Design review of a nanobody against an ABM domain-containing protein

Target, from an Acidimicrobiaceae bacterium: MTKKIRFWAEYDVKPGCIDQLREVVQQQSRWAEDGEPGSLAMNWYLSPDGSRLYTFATEEDMDATWFHSKRWSENPFAEPFGELVETRRMCMYGPIDDKYKELMSKAGIEIEYFEWLTGFDRQTN

Starting nanobody: DVQLQASGGGSVQAGGSLRLSCVASQNISEFFFAGWYRQVPGSQRERVALIFMGRKIYAGSVEGRFTISRDNAKNSIYLQMNNLKPEDSAVYYCRAVDEDEYWGQGTQVTVSS

Backbone model:
């Protein structure tokens, strides 16, 4: 059983915002990379026409997930990012704490949760 | 124990503006989310605006008119309310959540036509 927590989100990019979006997402990704050692991966994917954005991220465990979530409130790029997109869907995968789910629900944040069934993570470094 | 002090309510005419303030007794970056709710007598408290993981989330009825912000140095969360309408009249509460839930005392906003 893996301890890793994965996050998926789907966004619509507001018209005329693609150049600003590229810059903000690069800054936001570096913000996480520089300060969140338990965030093992954070990748962003853009549709060819620039109208849809997807992110897929991996936290090493639930402690890293809490750390990321708490630290993100200090992320100076989160507000600029939010002004450029509309959130369509958020999903989390893995053994997520019931308290975490309760907090998201109290905030009115709609997240689809999925339990780990099986798999592996191959180490390459 | 966390304490939240809300202020800035008052009476204005429709189309007017008000700014609400909420001061926390601890560092506001330690909350998972914080924001503003409002309540009309006989109804449940409803979400107006909140800051969650650096994102600003608004009720549809206030989007474009209200702006939530925070000042970490002052441990404060603000709600700038522009183009106020009579239906915005309510008691406004600030809320902060970590492992526990905290509410400020309400501040009355009254918008007259």
């Amino acid at each position: 059983m893996t301890k890793k927590i994965r996050f998926w989100a789907e966004y619509d990019v507001k018209p005329g915002c693609i150049d600003q979006l590229r810059e903000v997402v690069q800054q936001q990704s570096r913000w996480a990379e520089d300060g969140e050692p338990g965030s093992l991966a954070m990748n962003w994917y853009l549709s060819p026409d620039g109208s849809r954005l997807y992110t897929f991220a991996t936290e090493e465990d639930m402690d890293a997930t809490w750390f990321h979530s708490k630290r993100w409130s200090e992320n100076p790029f989160a507000e600029p990012f939010g002004e450029l997109v509309e959130t369509r869907r958020m999903c989390m995968y893995g053994p997520i704490d019931d308290k975490y789910k309760e907090l998201m629900s109290k905030a009115g944040i709609e997240i689809e949760y999925f339990e780990w069934l099986t798999g592996f993570d191959r180490q390459t470094n | 124990d966390v304490q939240l002090q809300a202020s800035g309510g008052g009476s204005v005419q429709a189309g007017g503006s008000l700014r609400l303030s909420c001061v926390a007794s601890q560092n506001i970056s330690e909350f998972f989310f914080a924001g503003w709710y409002r309540q009309v007598p006989g109804s449940q408290r409803e979400r107006v605006a909140l800051i969650f993981m650096g994102r600003k989330i608004y009720a549809g009825s206030v989007e474009g008119r209200f702006t939530i912000s925070r000042d970490n140095a002052k441990n404060s969360i603000y709600l700038q309310m522009n183009n106020l309408k009579p239906e915005d009249s309510a008691v406004y509460y600030c809320r902060a959540v970590d492992e526990d839930e905290y509410w400020g005392q309400g501040t009355q906003v009254t918008v007259s036509s």

The site is mostly helical. The binder's CDR1 meets target W66, K70 and E74 and the stretch from L103 to A107, while CDR2 reaches S69, W72, E79, T87, M104 and I109. CDR3 and the framework add hydrogen bonds to the target backbone.

All structures and binding effects here are computed, and none is an experimental finding. Numbering is sequential along each chain rather than by an antibody scheme. Substitutions are always in the binder, and each mutant is built on and compared with the reference, the best design so far.

The first mutant combines S to N at position 29, F to P at 52, G to Q at 54 and R to L at 55. S29 hydrogen-bonds to target E74, F52 rests on M104 and I109, G54 makes a backbone hydrogen bond with E79, and R55 hydrogen-bonds to T87. Once these are in the sequence, predicted affinity is far lower. The mutant cannot be placed reliably on the target, so no new contacts can be read and no single substitution blamed.

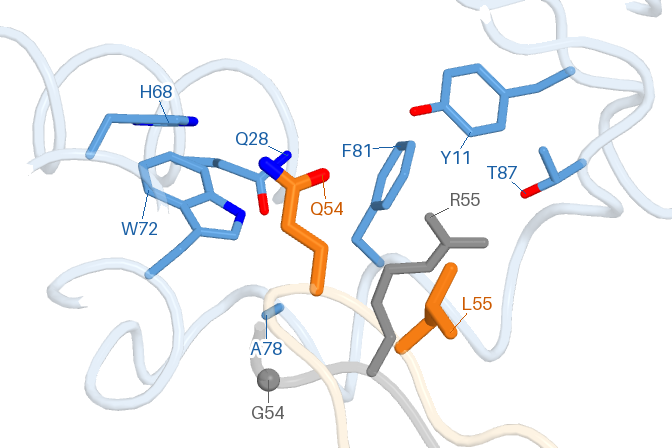
G to Q at 54 and R to L at 55, laid onto the earlier pose near target W72, A78, F81 and T87, with old side chains gray, new ones orange and target residues blue. Only one of the repeated predictions is pictured each time, with dashes for its possible hydrogen bonds; only those that persist from model to model count as bonds in the text.

When F to I at position 31 is introduced, replacing a CDR1 ring that only grazes target S73, the modelled complex is about as tight as before. The isoleucine finds no lasting partner, and binder R70 loses its hydrogen bond to the S73 backbone. Neither the ring nor that bond seems to contribute much.

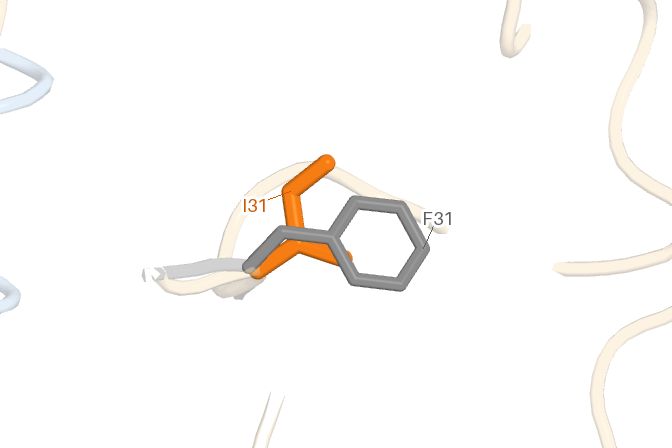
F to I at 31, with no target residue near enough to draw.

Next come E to G at position 30, F to I at 32, M to Y at 53 and V to M at 97. E30 has no stable contact, F32 lies against target W66, K70 and L103, M53 against S69 and W72, and V97 brushes L103. The predicted call is enhanced binding, and all four enter the reference. G30 lightly touches target K70 and S73, I32 adds S69 to its partners, Y53 hydrogen-bonds to S69, and M97 covers L103 and A107. Binder E99 and D100 also engage target W66 and K99, while a few contacts elsewhere lapse. Fuller hydrophobic packing may explain the gain, but the credit cannot be divided.

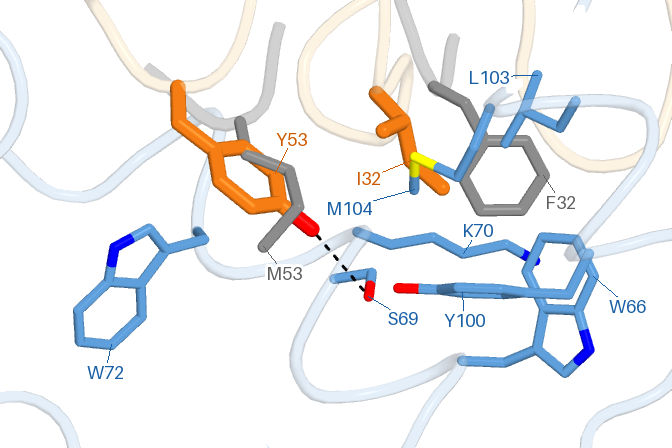
F to I at 32 and M to Y at 53, with target W66, S69, K70, W72 and L103.

F to Y at position 52 is paired with E to D at 101. F52 sits on target M104 and I109, and E101 in CDR3 forms a salt bridge with K106. Predicted affinity is improved, and both are carried forward. The new residues keep the same partners, so the contacts do not explain the gain or show which substitution supplies it.

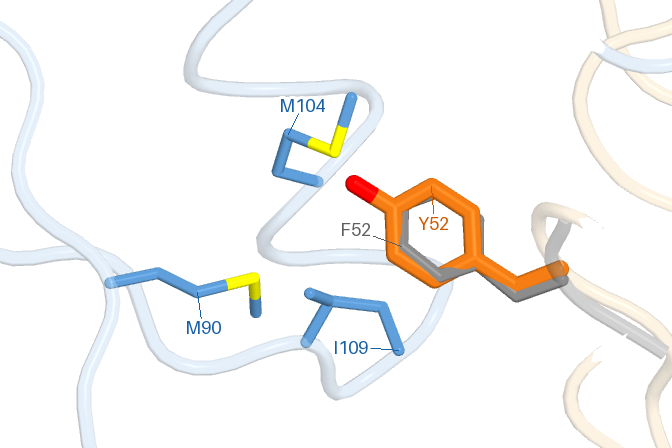
F to Y at 52, with target M90, M104 and I109.

G to Y at position 30 puts a ring where glycine skims target K70 and S73. Next to the reference, this mutant is predicted to bind worse. The tyrosine does lie against target E74, but that may not repay the loss of glycine's small size and backbone freedom.

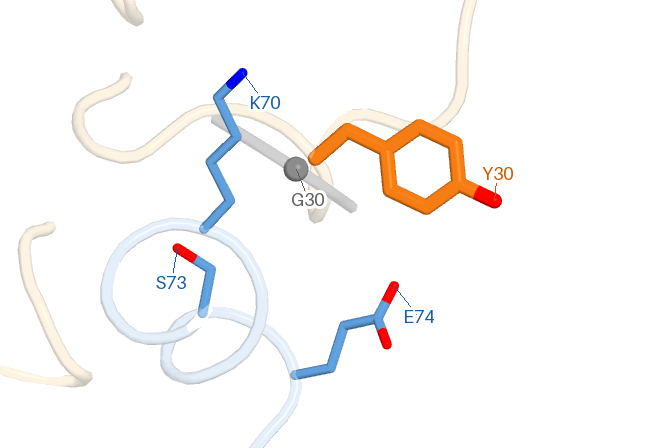
G to Y at 30, with target K70, S73 and E74.

Another mutant carries G to T at position 30, Y to P at 52, Y to R at 53 and G to V at 54. The glycines lightly touch the target, G30 at K70 and S73 and G54 at A78 and E79. Y52 covers M104 and I109, and Y53 contacts S69 and W72. Predicted binding is greatly diminished. T30 only grazes target K70, R53 lies on W72 and S73, and V54 on A78 and E79, while P52 holds no contact. Losing the ring at 52 is a plausible cause, though it is not isolated here.

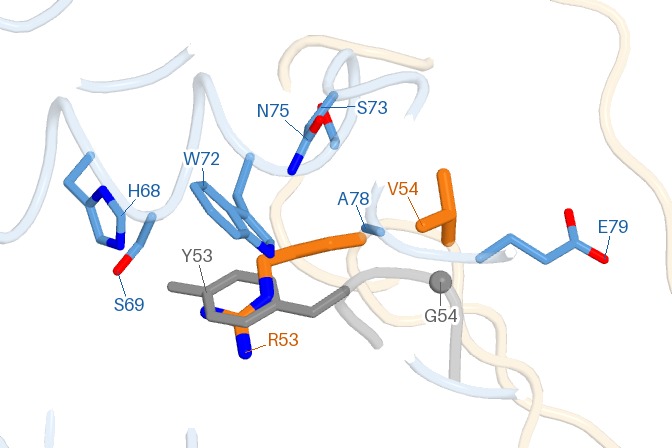
Y to R at 53 and G to V at 54, with target S69, W72, S73, A78 and E79.

G to S at position 54 alone adds a small side chain at that light contact with target A78 and E79. With it in the sequence, predicted affinity is higher, and the mutant becomes the reference. S54 settles against target A78, binder Y53 gains contacts with S73 and the S69 backbone, and the backbone of binder F31 hydrogen-bonds to S73. Serine probably fills a small gap and steadies the loop.

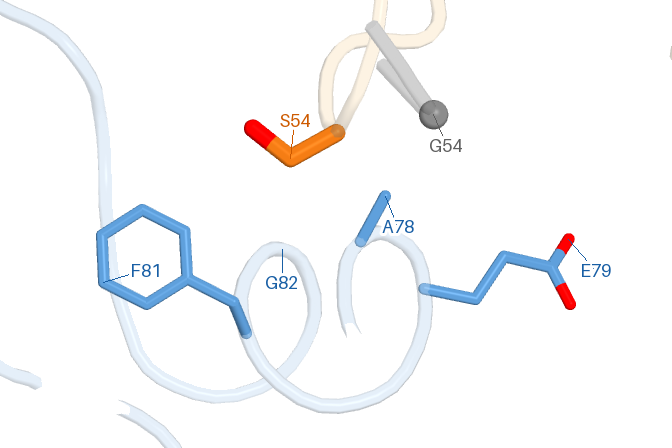
G to S at 54, with target A78, E79, F81 and G82.

The following mutant has F to I at position 33, Y to Q at 53, S to A at 54 and K to R at 56. F33 spans target L103, M104, A107 and I109, Y53 contacts S69, W72 and S73, S54 meets A78, and K56 pairs with E79. The modelled complex is essentially no different in strength. I33 keeps only target A107 and Q53 only W72, while A54 and R56 preserve their predecessors' contacts. Opposing effects could be hidden in this result.

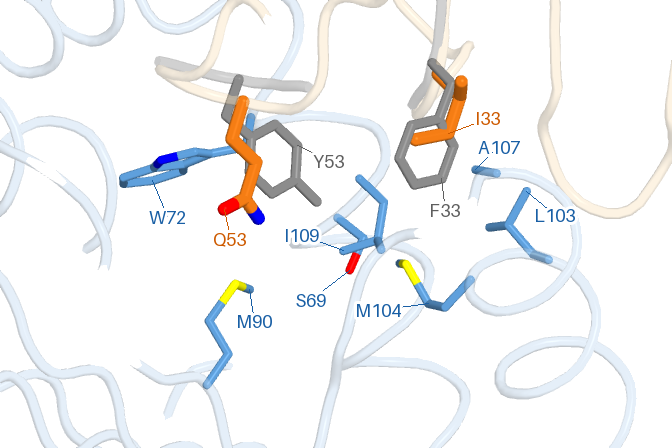
F to I at 33 and Y to Q at 53, with target S69, W72, L103, M104, A107 and I109.

R to K at position 55 changes a CDR2 residue that rests on target T87. The prediction is reduced binding. Lysine makes no lasting contact, and binder Y52 loses one it has acquired with target M90. Since the charge is unchanged, arginine's reach and flat guanidinium group are probably what count.

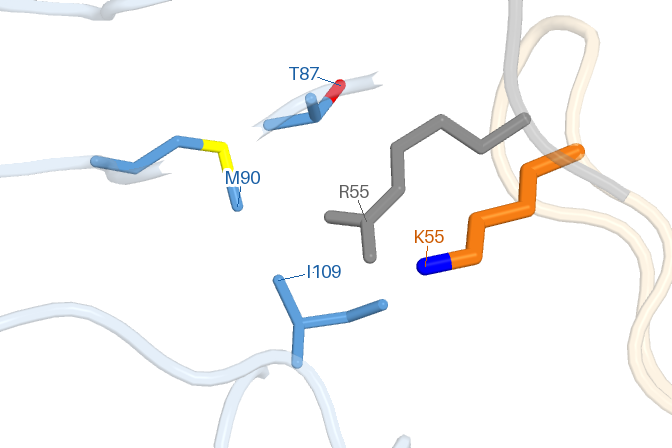
R to K at 55, with target T87, M90 and I109.

Y to D at position 52 replaces the ring lying across target M90, M104 and I109. Predicted affinity is compromised. Aspartate does not engage the patch, binder residues 31, 53 and 55 each lose a contact, and binder R95 sits near the like charge of target K106. A short, charged side chain seems a poor match for this nonpolar surface.

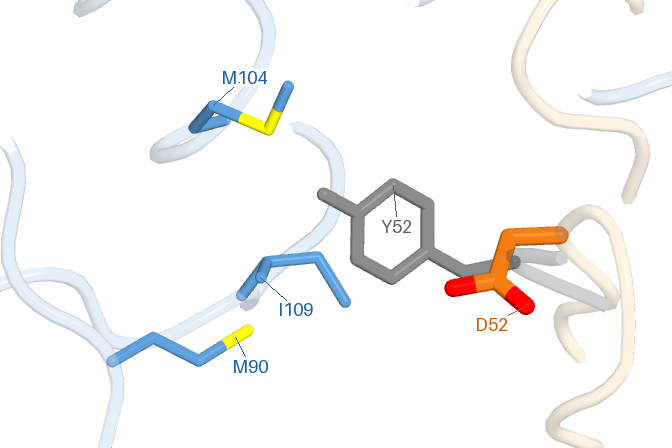
Y to D at 52, with target M90, M104 and I109.

Y to A at position 53 removes a ring that touches target S69, W72 and S73, along with a hydrogen bond to the S69 backbone. This mutant is predicted to bind about as well as the reference. Alanine only brushes target W72 and A78, while binder S54 picks up F81. Despite its many contacts, the tyrosine appears dispensable.

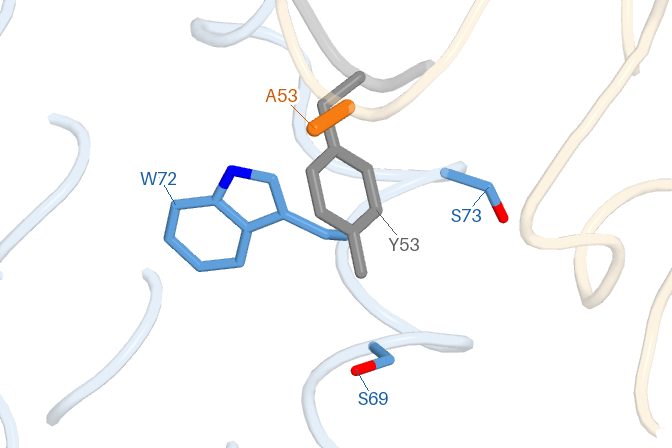
Y to A at 53, with target S69, W72 and S73.

In the mutant with Y to M at position 52, a flexible nonpolar chain takes the place of the ring on target M90, M104 and I109. Predicted binding is sharply diminished. Methionine retains only I109, and binder F31 loses its backbone bond to target S73. Hydrophobicity alone seems insufficient, and the patch probably needs a broad, rigid ring. The contacts do not explain why methionine fares worse than aspartate.

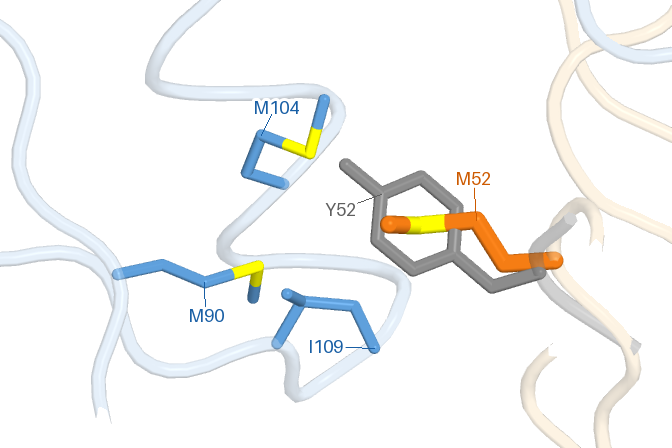
Y to M at 52, with target M90, M104 and I109.

F to I at position 33 now comes alone, changing the residue that spans target L103, M104, A107 and I109. Once it is in place, predicted affinity is higher, and it joins the reference. I33 touches just L103 and A107. Binder Y53 leaves target S69 and S73, gaining A78, F81 and a hydrogen bond to Q28. The smaller residue may let CDR2 seat more comfortably. The three substitutions that accompanied it earlier apparently cancel this benefit as a group.

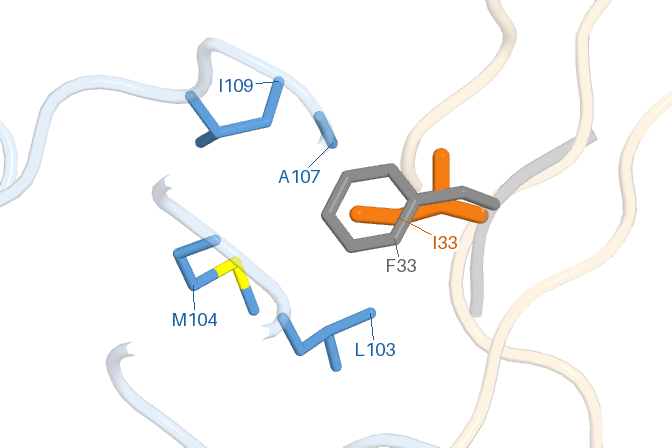
F to I at 33, with target L103, M104, A107 and I109.

S to A at position 29 comes with Y to G at 53. S29 hydrogen-bonds to target S73 and E74, and Y53 bonds to Q28 and lies among W72, A78 and F81. With both introduced, the modelled complex is about equally tight. A29 still touches target E74, G53 grazes W72 and A78, and binder G30 takes over the backbone bond to S73. Position 53 again seems tolerant, even with the tyrosine in its new seat.

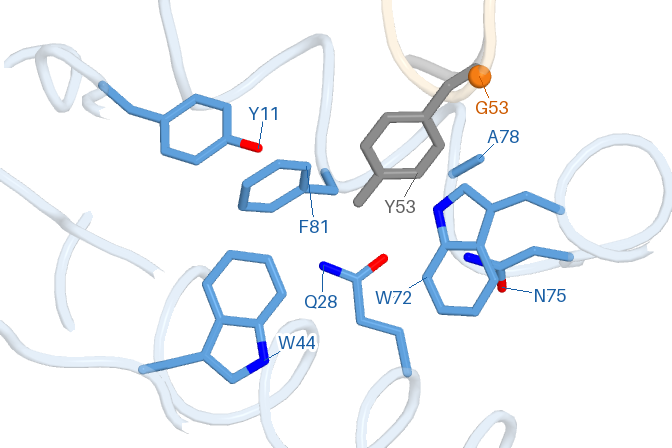
Y to G at 53, with target Q28, W72, A78 and F81.

G to D at position 30 is combined with E to R at 99. G30 skims target K70, S73 and E74, and E99 in CDR3 rests on W66 and forms a salt bridge with K70. The predicted call is greatly reduced binding. D30 touches target K70 but lies near the negative E74, and R99 keeps W66 without the salt bridge. Two new hydrogen bonds from the framework do not compensate. Either charge change could be responsible, or both.

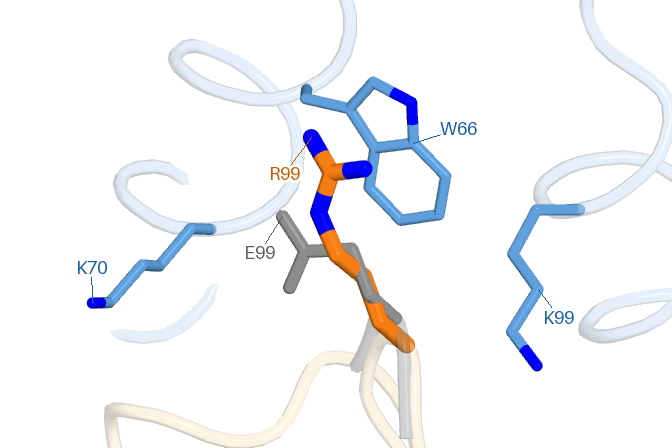
E to R at 99, with target W66, K70 and K99.

I to H at position 32 accompanies R to D at 95. I32 nestles among target W66, S69, K70 and L103, while R95 just reaches K106. Predicted affinity is severely compromised. The binder adopts a different pose, in which H32 retains only W66 and L103 and D95 forms a salt bridge with K106. A more polar residue at 32 may disturb the packing, but the two effects cannot be separated.

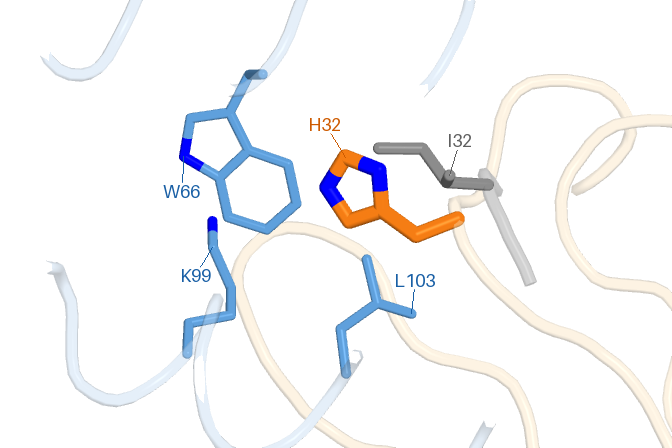
I to H at 32, with the old binder laid onto the new pose beside target W66, K99 and L103.

S to E at position 29 changes the serine that hydrogen-bonds to target S73 and E74. Next to the reference, this mutant is predicted to bind about equally well. E29 lies against E74 despite their like charges, and binder G30 again supplies the bond to S73. Solvent may screen the repulsion here.

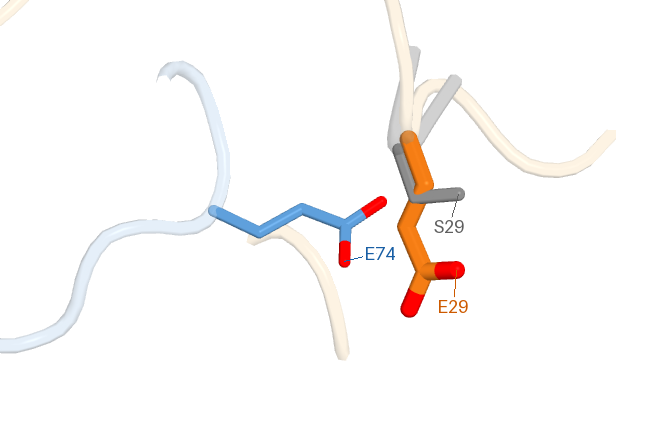
S to E at 29, with target E74.

The best design is the reference reached with F to I at position 33: DVQLQASGGGSVQAGGSLRLSCVASQNISGFIIAGWYRQVPGSQRERVALIYYSRKIYAGSVEGRFTISRDNAKNSIYLQMNNLKPEDSAVYYCRAMDEDDYWGQGTQVTVSS

It differs from the start by G30, I32, I33, Y52, Y53, S54, M97 and D101. It is predicted to bind far better, and its interface is modelled with confidence.

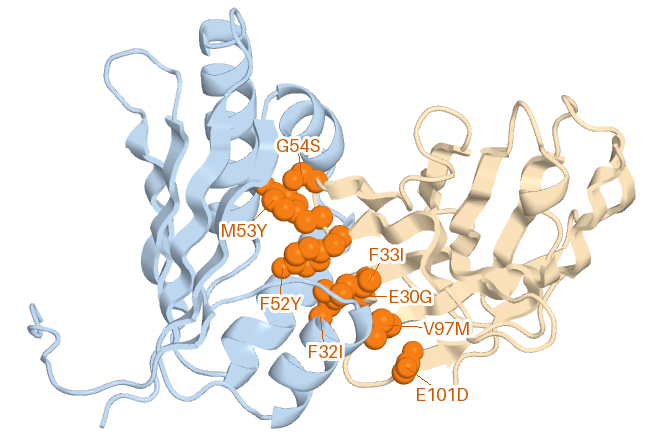
The final complex, with the target pale blue, the binder pale orange and side chains that differ from the start as orange spheres.

For this target, the predictions favor an aromatic ring at binder position 52 over target M90, M104 and I109, with arginine at 55 against T87. They favor isoleucine over phenylalanine at 33, facing target L103 and A107, serine over glycine at 54, beside A78 and F81, and glycine over tyrosine at 30. The best design also has nonpolar I32 and M97 around target L103, and salt bridges from binder K56, E99 and D101 to target E79, K70 and K106, although none of these is tested alone.

Binder positions 29, 31 and 53 look tolerant of change. The predictions argue against losing the ring at 52, putting lysine at 55 or placing a large ring at 30. Less certainly, because they come only in pairs, they disfavor aspartate at 30 with arginine at 99, and histidine at 32 with aspartate at 95.